The target was the type II secretion system protein GspE N-terminal domain-containing protein from Spirochaetota.

Target sequence: MKKIGELFIENKVLTQKELDSALKIQKSLDVKRPLGEILVDLGLITYDKLINYIDIQLKALEESIR

Starting antibody Fv, with heavy (HC) and light (LC) chains each numbered sequentially: VH: QVQLVQSGAEVKKPGSSVKVSCEASGVTRDIYRDSWVRQAPGQGLEWMGGIAPEFGKANYAQKFQGRVTITADGLTSTVYMELSRLRSEDTAVYFCARLTLNIKTFRLKSAIWGQGTMVTVSA VL: DIQMTQSPSSLSASVGDRVTITCRASQSVKEKLNWYQQKPGKAPSLLIFSASSLYSGVPSRFSGSGSGTDFTLTISSLQPEDFATYYCQQILNMPYTFGQGTKVEIK

In silico complex, binder last:
């Protein structure tokens, strides 16, 4: 299953620089948070876009399982 | 103590453009979420769009898509909103607002608004 | 777009009254709901964030509750400086829409 950050890069939703910055922030947090939530809170993606890409991941997983 | 200072009032003709500036003082190493919000006389608040100034990444309400551009200049700590093809219903006070989040906790640290910029569009 | 509907649109109240303002979202906004106060000729100021968290410097007579679609701002004992217009705003999904406002007037 592709990571959500990889999907965002492939679909030009994020630049690599934006993704790298968000990942650096994620690692520095006092409490672990999912990357998607961080991206929304940073204003780099919309919540609708996050949900749409989570659905893409879930659909791909469902197809691989049969 | 924390300030967002906006550029002065403007009188514009229909069809023209306006560019409003919003300068922040006291830059820190926090996460900023900036918005532009307008208010027509006697009306409520309307979110136009926002920017993550650290990244220069802007998003717009669909109503304003294609007419509004929001940009940031990190060197001057200034955010700009430009609205094109002005019409009389664009007459409003335009506010900038900044939410500041602690970079380590993402807890809200401050919420400040600029003083507002009156834009009057009349023939 | 997520529609935010405030109730009532206006109200008249006396100093000392308990005031309740509601805000309903057209779909869940989780706890991503802010409340603002605006006095005439001034910029809005934040009162409540994350539905129920009191912003620094805001008097404790202000409180917020709710999650999902139904939210309430309460002023436990109205003071002279509380006569203003109040707005809710969802900040879950762009555009970050506001309610239409509730004007609190002196009776």
């Amino acid at each position: 299953m592709k990571k959500i950050g990889e999907l965002f890069i492939e679909n030009k939703v994020l630049t690599q620089k934006e993704l790298d910055s968000a990942l650096k922030i994620q690692k520095s947090l006092d409490v672990k948070r999912p990357l998607g939530e961080i991206l929304v809170d940073l204003g780099l993606i919309t919540y609708d876009k996050l949900i749409n890409y989570i659905d893409i991941q879930l659909k791909a997983l469902e197809e691989s399982i049969r | 103590q924390v300030q967002l200072v906006q550029s002065g009032a403007e009188v514009k003709k229909p069809g023209s453009s306006v560019k409003v500036s919003c300068e922040a003082s006291g830059v820190t190493r926090d996460i900023y979420r900036d918005s532009w919000v307008r208010q027509a006389p006697g009306q409520g608040l309307e979110w136009m769009g926002g920017i993550a100034p650290e990244f220069g990444k802007a998003n717009y309400a669909q109503k304003f898509q294609g007419r509004v551009t929001i940009t940031a200049d990190g060197l001057t700590s200034t955010v700009y909103m430009e609205l094109s093809r002005l019409r009389s219903e664009d007459t409003a006070v335009y506010f900038c607002a900044r939410l500041t989040l602690n970079i380590k906790t993402f807890r809200l640290k401050s919420a400040i608004w600029g003083q507002g910029t009156m834009v009057t569009v009349s023939a | 777009d997520i529609q935010m509907t405030q109730s009532p649109s206006s109200l008249s109240a006396s100093v000392g009254d308990r005031v309740t303002i509601t805000c309903r979202a057209s779909q869940s906004v989780k706890e991503k709901l802010n409340w603002y106060q605006q006095k005439p000729g001034k910029a809005p100021s934040l009162l409540i964030f994350s539905a129920s968290s009191l912003y620094s410097g805001v008097p404790s007579r202000f409180s917020g509750s709710g999650s999902g679609t139904d939210f309430t701002l309460t002023i436990s004992s109205l003071q002279p400086e509380d006569f203003a217009t109040y707005y809710c705003q969802q900040i879950l999904n762009m555009p970050y829409t506001f309610g239409q406002g509730t004007k609190v007037e002196i009776k």

All the structures and binding effects described here came from computational prediction, and none from experiment.

## Design 1: HC 33, HC 103, LC 92

The model suggested that HC Arg33 to Tyr, HC Ile103 to Phe and LC Leu92 to Val left affinity far lower than in the starting design, which remained the baseline. HC Arg33 had hydrogen-bonded to the backbone of target Val40 and Asp41 and leaned against Leu42 and Gly43. HC Ile103 had met target Ile25, and LC Leu92 target Tyr47. The variant could not be placed reliably, so the cause stayed open.

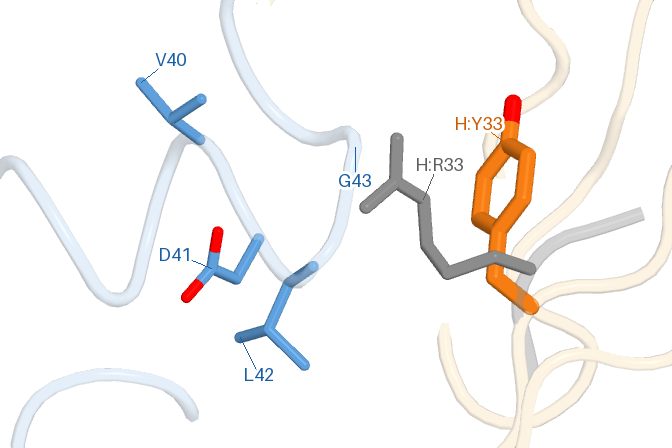
HC Arg33 to Tyr near target Val40, Asp41, Leu42 and Gly43, with the old side chain gray, the new one orange and target residues blue. The close-ups each come from a single predicted structure, whose polar contacts are dashed; a bond that most other predictions lack is treated as absent in the text.

## Design 2: LC 55

The LC Tyr55 to His variant seemed, in the model, about the same as a binder. Neither side chain at this CDR-L2 position made lasting contact with the target, and the mutation was not kept.

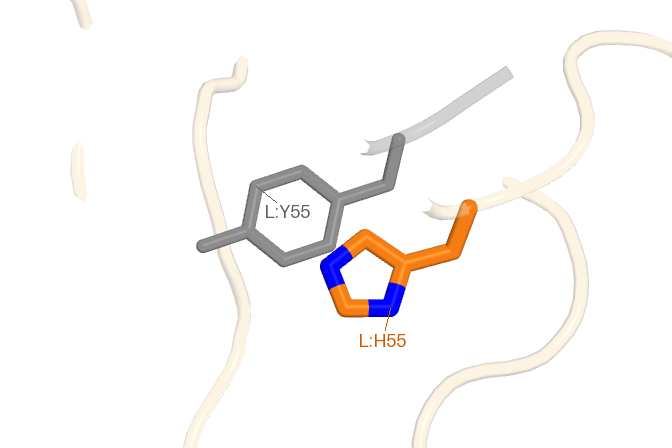
LC Tyr55 to His, with no target residue near enough to draw.

## Design 3: HC 33, HC 103

With HC Arg33 to Ala and HC Ile103 to Val, the predicted complex was weaker, and the baseline stood. Alanine lost the arginine's contacts, including its backbone hydrogen bonds, while valine gave up target Ile25 and only grazed Ser28 and Leu29. HC Ile31 picked up Ile25, and LC Lys32 formed a salt bridge to target Asp41 while approaching the like-charged target Arg33. Evidently these gains did not compensate.

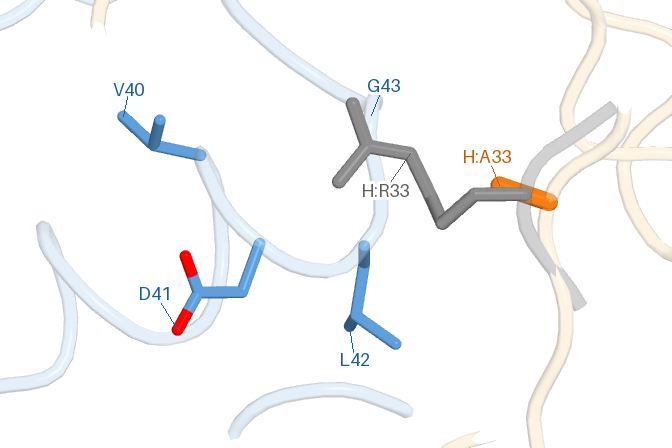
HC Arg33 to Ala beside target Val40, Asp41, Leu42 and Gly43.

## Design 4: HC 104, LC 92

HC Lys104 to Ser with LC Leu92 to Asn sharply lowered predicted affinity, and both were dropped. No dependable binding geometry emerged. The lysine had only brushed target Ser28, Leu29 and Asp30, whereas the leucine had rested on Tyr47, so a polar replacement against that aromatic ring was the likelier culprit.

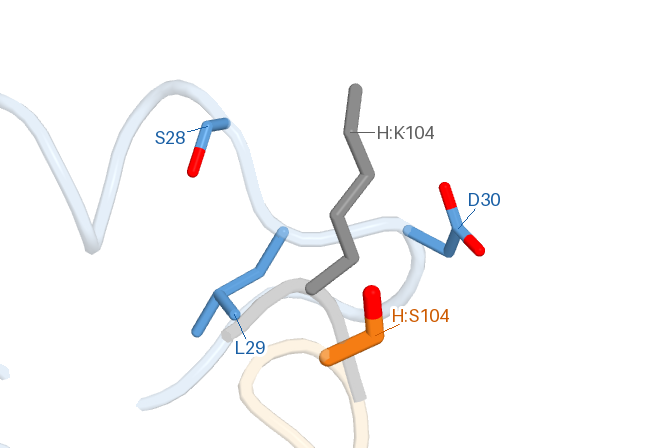
HC Lys104 to Ser near target Ser28, Leu29 and Asp30.

## Design 5: HC 57, LC 92

The variant carrying HC Lys57 to Trp and LC Leu92 to Phe was modelled as a much weaker binder and set aside. HC Lys57, in CDR-H2, had formed a salt bridge with target Glu18 and hydrogen bonds to the backbone of Val13 and Leu44, an arrangement a neutral indole could hardly reproduce. Phenylalanine also added bulk beside target Tyr47. With the placement uncertain, the effects could not be separated.

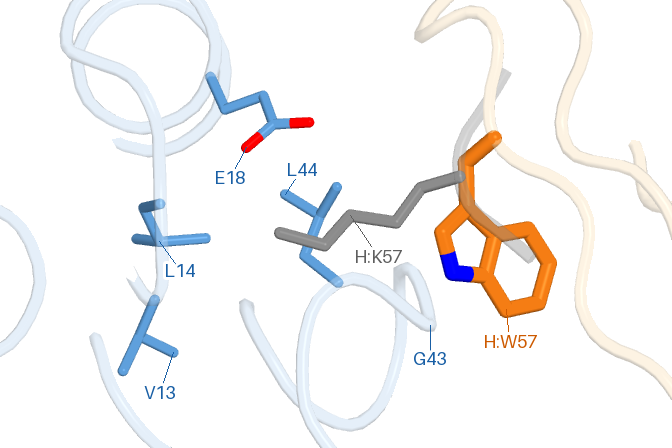
HC Lys57 to Trp among target Val13, Glu18 and Leu44.

## Design 6: HC 31

When HC Ile31 to Phe was introduced, the computed complex was tighter, and this became the baseline. Isoleucine at this CDR-H1 position had touched target Leu42, whereas the longer ring reached Ile25. CDR-H3 also engaged further: HC Leu101 met target Asp41, HC Lys104 met Asp30, and the backbone of HC Phe106 hydrogen-bonded to target Arg33. HC Arg33 lost touch with target Gly43. The benefit may have come as much from this resettling as from the ring itself.

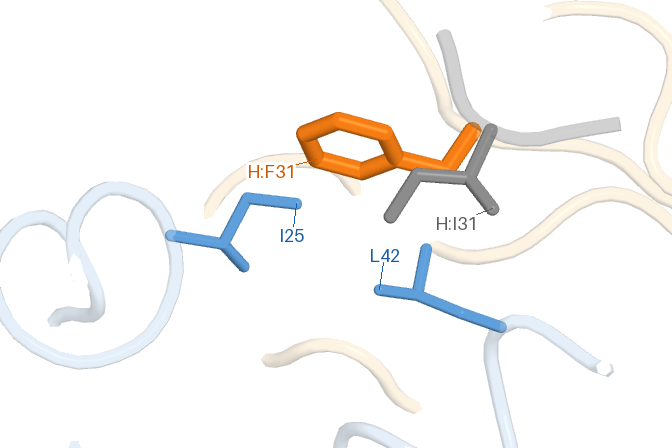
HC Ile31 to Phe with target Ile25 and Leu42.

## Design 7: HC 33, HC 57, HC 105

The model put affinity far below the baseline for HC Arg33 to Trp, Lys57 to Arg and Thr105 to Phe, so none was kept. Tryptophan lay against target Gly43 but lost the hydrogen bond to the Asp41 backbone. HC Arg57 preserved the Glu18 salt bridge without the backbone bonds to target Val13 and Leu44, suggesting that charge alone did not replace lysine's geometry. HC Phe105 merely skimmed target Asp30, and the backbone bond from HC Lys104 to that residue disappeared.

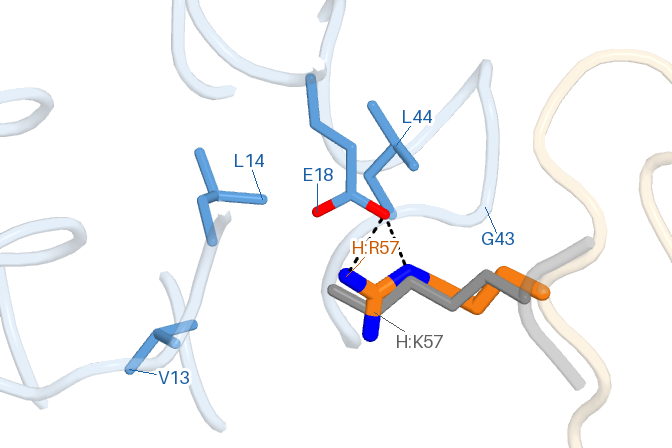
HC Lys57 to Arg among target Val13, Glu18 and Leu44.

## Design 8: HC 33, HC 101, HC 106

Combining HC Arg33 to Gln, Leu101 to Phe and Phe106 to Arg gave a much weaker predicted binder with no trustworthy placement, and the baseline stood. HC Phe106 had sat among target Ile25, Leu29, Ile38, Asp41 and Leu42, a largely hydrophobic patch probably ill suited to a charged group. The other mutations both altered residues that had touched target Asp41.

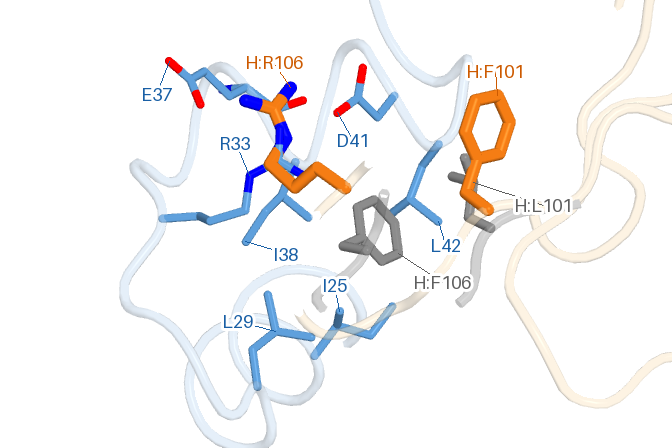
HC Phe106 to Arg and Leu101 to Phe, overlaid on the baseline pose near target Ile25, Leu29, Ile38, Asp41 and Leu42.

## Design 9: HC 59, HC 111

With HC Asn59 to Phe and HC Ala111 to Val, the modelled complex was tighter, and both entered the baseline. Asparagine had scarcely reached target Gly43 and Thr46, but phenylalanine spread across the loop residues Leu44, Ile45 and Thr46. Neighbouring HC Lys57 also came to lie against target Glu18. HC 111 stayed clear of the target, so the added nonpolar cover was the probable source of the gain, although it was not tested alone.

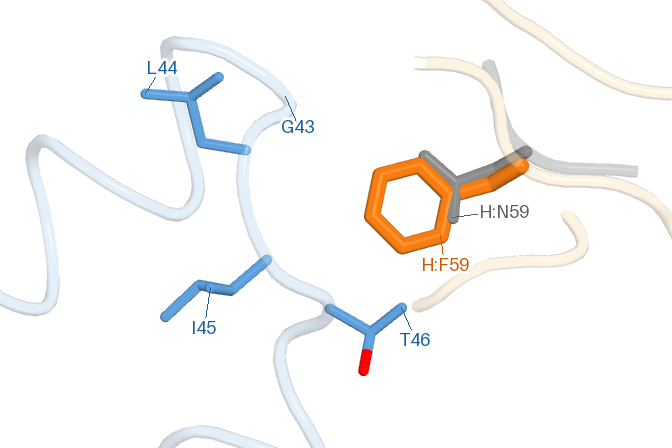
HC Asn59 to Phe along target Leu44, Ile45 and Thr46.

## Design 10: HC 104

HC Lys104 to Ser alone left predicted affinity about where it was and was not adopted. Serine lost the lysine's packing against target Asp30 but retained the hydrogen bond between the two backbones, which requires no particular side chain. This strengthened the suspicion against LC Leu92 to Asn in design 4, though the baseline had since changed.

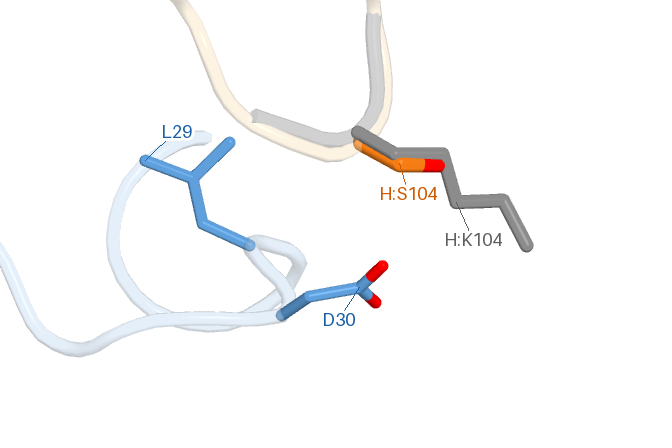
HC Lys104 to Ser beside target Leu29 and Asp30.

## Design 11: HC 31, LC 55

The variant with HC Phe31 to Asn and LC Tyr55 to His appeared no different as a predicted binder, so the baseline stayed. HC Phe31 by now touched both target Ile25 and Leu42, and asparagine kept only Leu42. LC 55 remained outside the interface. Given the earlier gain from the ring, this tolerance was not explained by the contacts.

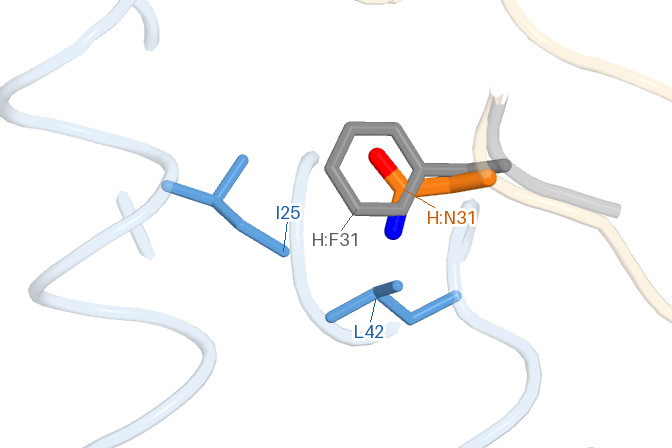
HC Phe31 to Asn with target Ile25 and Leu42.

## Design 12: HC 31, HC 101

When HC Phe31 to Asn was paired with HC Leu101 to Val, the computed complex was weaker, and neither was kept. Asparagine again gave up target Ile25, and the shorter valine no longer reached Asp41. Since HC Asn31 had just been tolerated, the cost probably came from valine itself or from making both changes together.

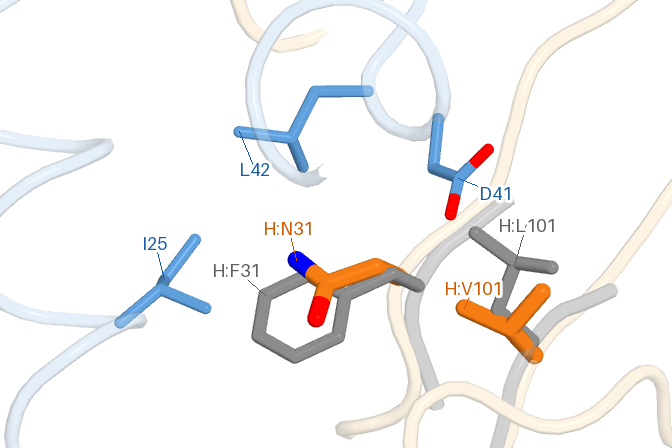
HC Phe31 to Asn and Leu101 to Val near target Ile25, Asp41 and Leu42.

## Design 13: HC 33

The model suggested that HC Arg33 to Gly lowered affinity, and arginine was retained. It had lain against target Asp41 in this baseline, while glycine made no lasting contact. This mutation isolated the position and suggested that the long, basic side chain mattered, although glycine's flexibility could also have contributed.

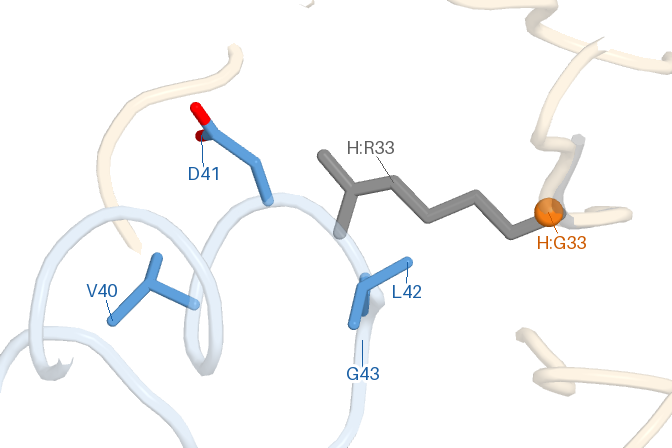
HC Arg33 to Gly beside target Val40, Asp41, Leu42 and Gly43.

## Design 14: HC 55, HC 101, HC 106

The HC Phe55 to Ser, Leu101 to Ile and Phe106 to Tyr variant was predicted to bind far more weakly and was discarded. It had no reliable placement. Serine removed a ring that had covered target Glu18, Ser21 and Leu44, tyrosine brought a hydroxyl to the hydrophobic patch around Ile25 and Leu29, and isoleucine changed the shape next to Asp41. Any of these could have contributed.

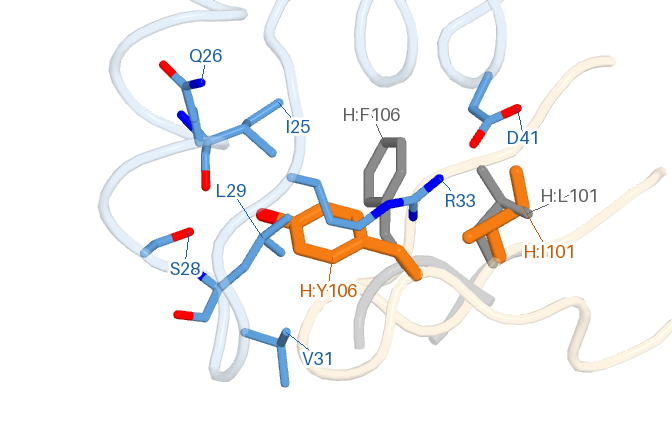
HC Phe106 to Tyr and Leu101 to Ile, overlaid on the baseline pose near target Ile25, Leu29, Arg33 and Asp41.

## Design 15: HC 52, HC 101

With HC Ala52 to Leu and HC Leu101 to Val, the modelled complex was much weaker, and the baseline held. Alanine had just grazed target Leu42 and Gly43. Leucine pressed on Gly43 and Leu44, while HC Lys57 and Phe59 both lost their hold on Leu44, including the lysine's hydrogen bond. The added bulk seemed to displace useful neighbours, and HC Val101 again fell short of target Asp41.

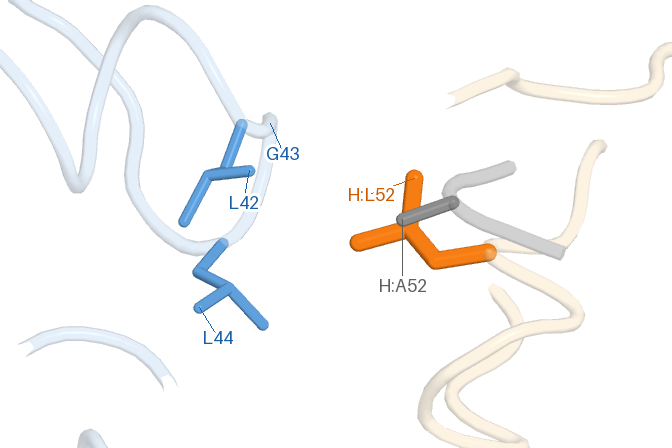
HC Ala52 to Leu against target Leu42, Gly43 and Leu44.

## Design 16: HC 31, HC 55, HC 59

HC Phe31 to Gly, Phe55 to Ser and Phe59 to Asn together cut predicted affinity steeply and were rejected. The model could no longer place the antibody with confidence. These rings had covered target Ile25 and Leu42, Glu18 and Ser21, and the stretch from Leu44 to Thr46, so their joint removal probably stripped away too much packing.

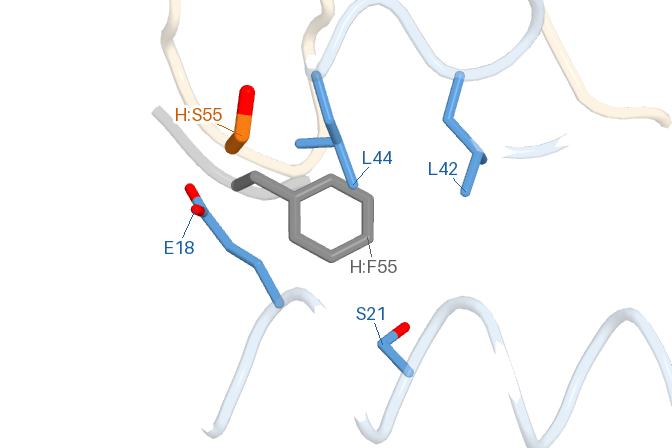
HC Phe55 to Ser near target Glu18, Ser21, Leu42 and Leu44.

## Design 17: HC 101, HC 103, HC 106

The variant with HC Leu101 to Ser, Ile103 to Val and Phe106 to Leu was modelled as a stronger binder and became the baseline. HC Leu106 kept target Leu29, Ile38, Asp41 and Leu42 but released Ile25 and Arg33. Serine left Asp41, and valine brushed Leu29 as isoleucine had. Meanwhile HC Arg33 gained target Leu42 and Gly43, and LC Lys30 reached Tyr47. A slimmer CDR-H3 may have let the other loops seat better, but no single mutation could be credited. The contact from HC 101 to Asp41 was evidently dispensable here.

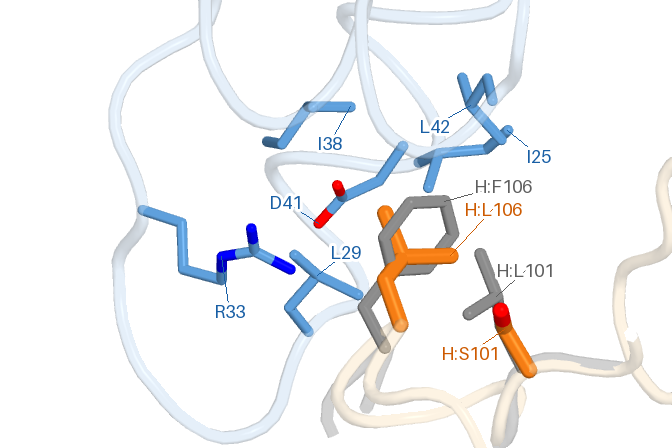
HC Phe106 to Leu and Leu101 to Ser near target Leu29, Ile38, Asp41 and Leu42.

## Design 18: HC 105, LC 93

When HC Thr105 to Ile and LC Asn93 to Asp were introduced, the predicted complex was about as tight as before, and neither was adopted. Isoleucine kept its backbone bond to target Arg33 and added contact with Val31, while HC Leu106 gained a backbone bond to that same arginine. LC Asp93 still bonded to the backbone of target Tyr47 and Asp48, but traded a hydrogen bond with the Asp48 side chain for a like-charge approach. Gains and losses may have cancelled.

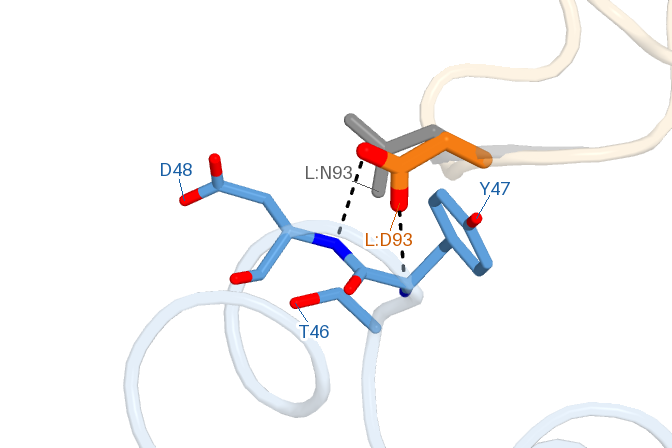
LC Asn93 to Asp beside target Thr46, Tyr47 and Asp48.

## The resulting antibody

Design 17 was the best overall, with a confidently modelled interface and far better predicted binding than the start. It carried HC Ile31 to Phe, Asn59 to Phe, Leu101 to Ser, Ile103 to Val, Phe106 to Leu and Ala111 to Val, with LC unchanged.

Final sequence: VH: QVQLVQSGAEVKKPGSSVKVSCEASGVTRDFYRDSWVRQAPGQGLEWMGGIAPEFGKAFYAQKFQGRVTITADGLTSTVYMELSRLRSEDTAVYFCARLTSNVKTLRLKSVIWGQGTMVTVSA VL: DIQMTQSPSSLSASVGDRVTITCRASQSVKEKLNWYQQKPGKAPSLLIFSASSLYSGVPSRFSGSGSGTDFTLTISSLQPEDFATYYCQQILNMPYTFGQGTKVEIK

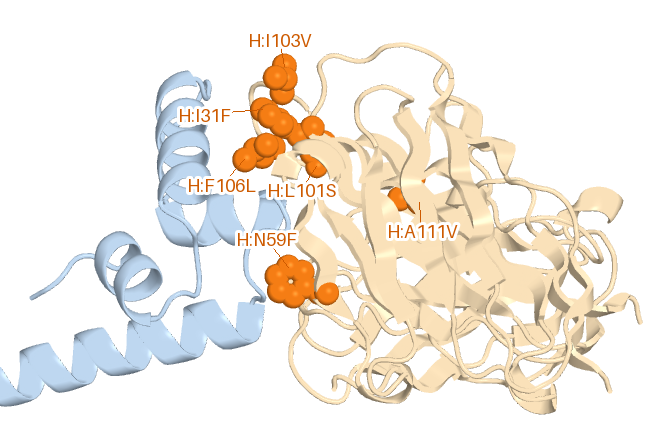
The final complex, with the target pale blue, the antibody pale orange and side chains differing from the start as orange spheres.

The predictions favored hydrophobic cover on two target surfaces. The patch around Ile25, Leu29, Ile38 and Leu42 took leucine at HC 106 and phenylalanine at HC 31, although asparagine was tolerated at the latter in one design. The surface from Glu18 and Ser21 to Leu44, Ile45 and Thr46 took phenylalanines at HC 55 and 59, with a small alanine at HC 52 leaving room.

They also favored keeping the polar anchors: HC Arg33 at the backbone of target Asp41, and HC Lys57 at Glu18 and the Val13 and Leu44 backbone. HC 104 and 105 bonded through their own backbones and tolerated other side chains. LC Leu92 and Lys30 met target Tyr47, LC Asn93 bonded to Asp48, LC Met94 touched Thr46, and LC Lys32 paired with Asp41.

The clearest thing to avoid was removing HC Arg33. On the less certain evidence of combined mutations, the predictions also disfavored replacing HC Lys57, HC Phe55 or LC Leu92, adding bulk at HC 52, using valine at HC 101, and putting a charge or hydroxyl at HC 106.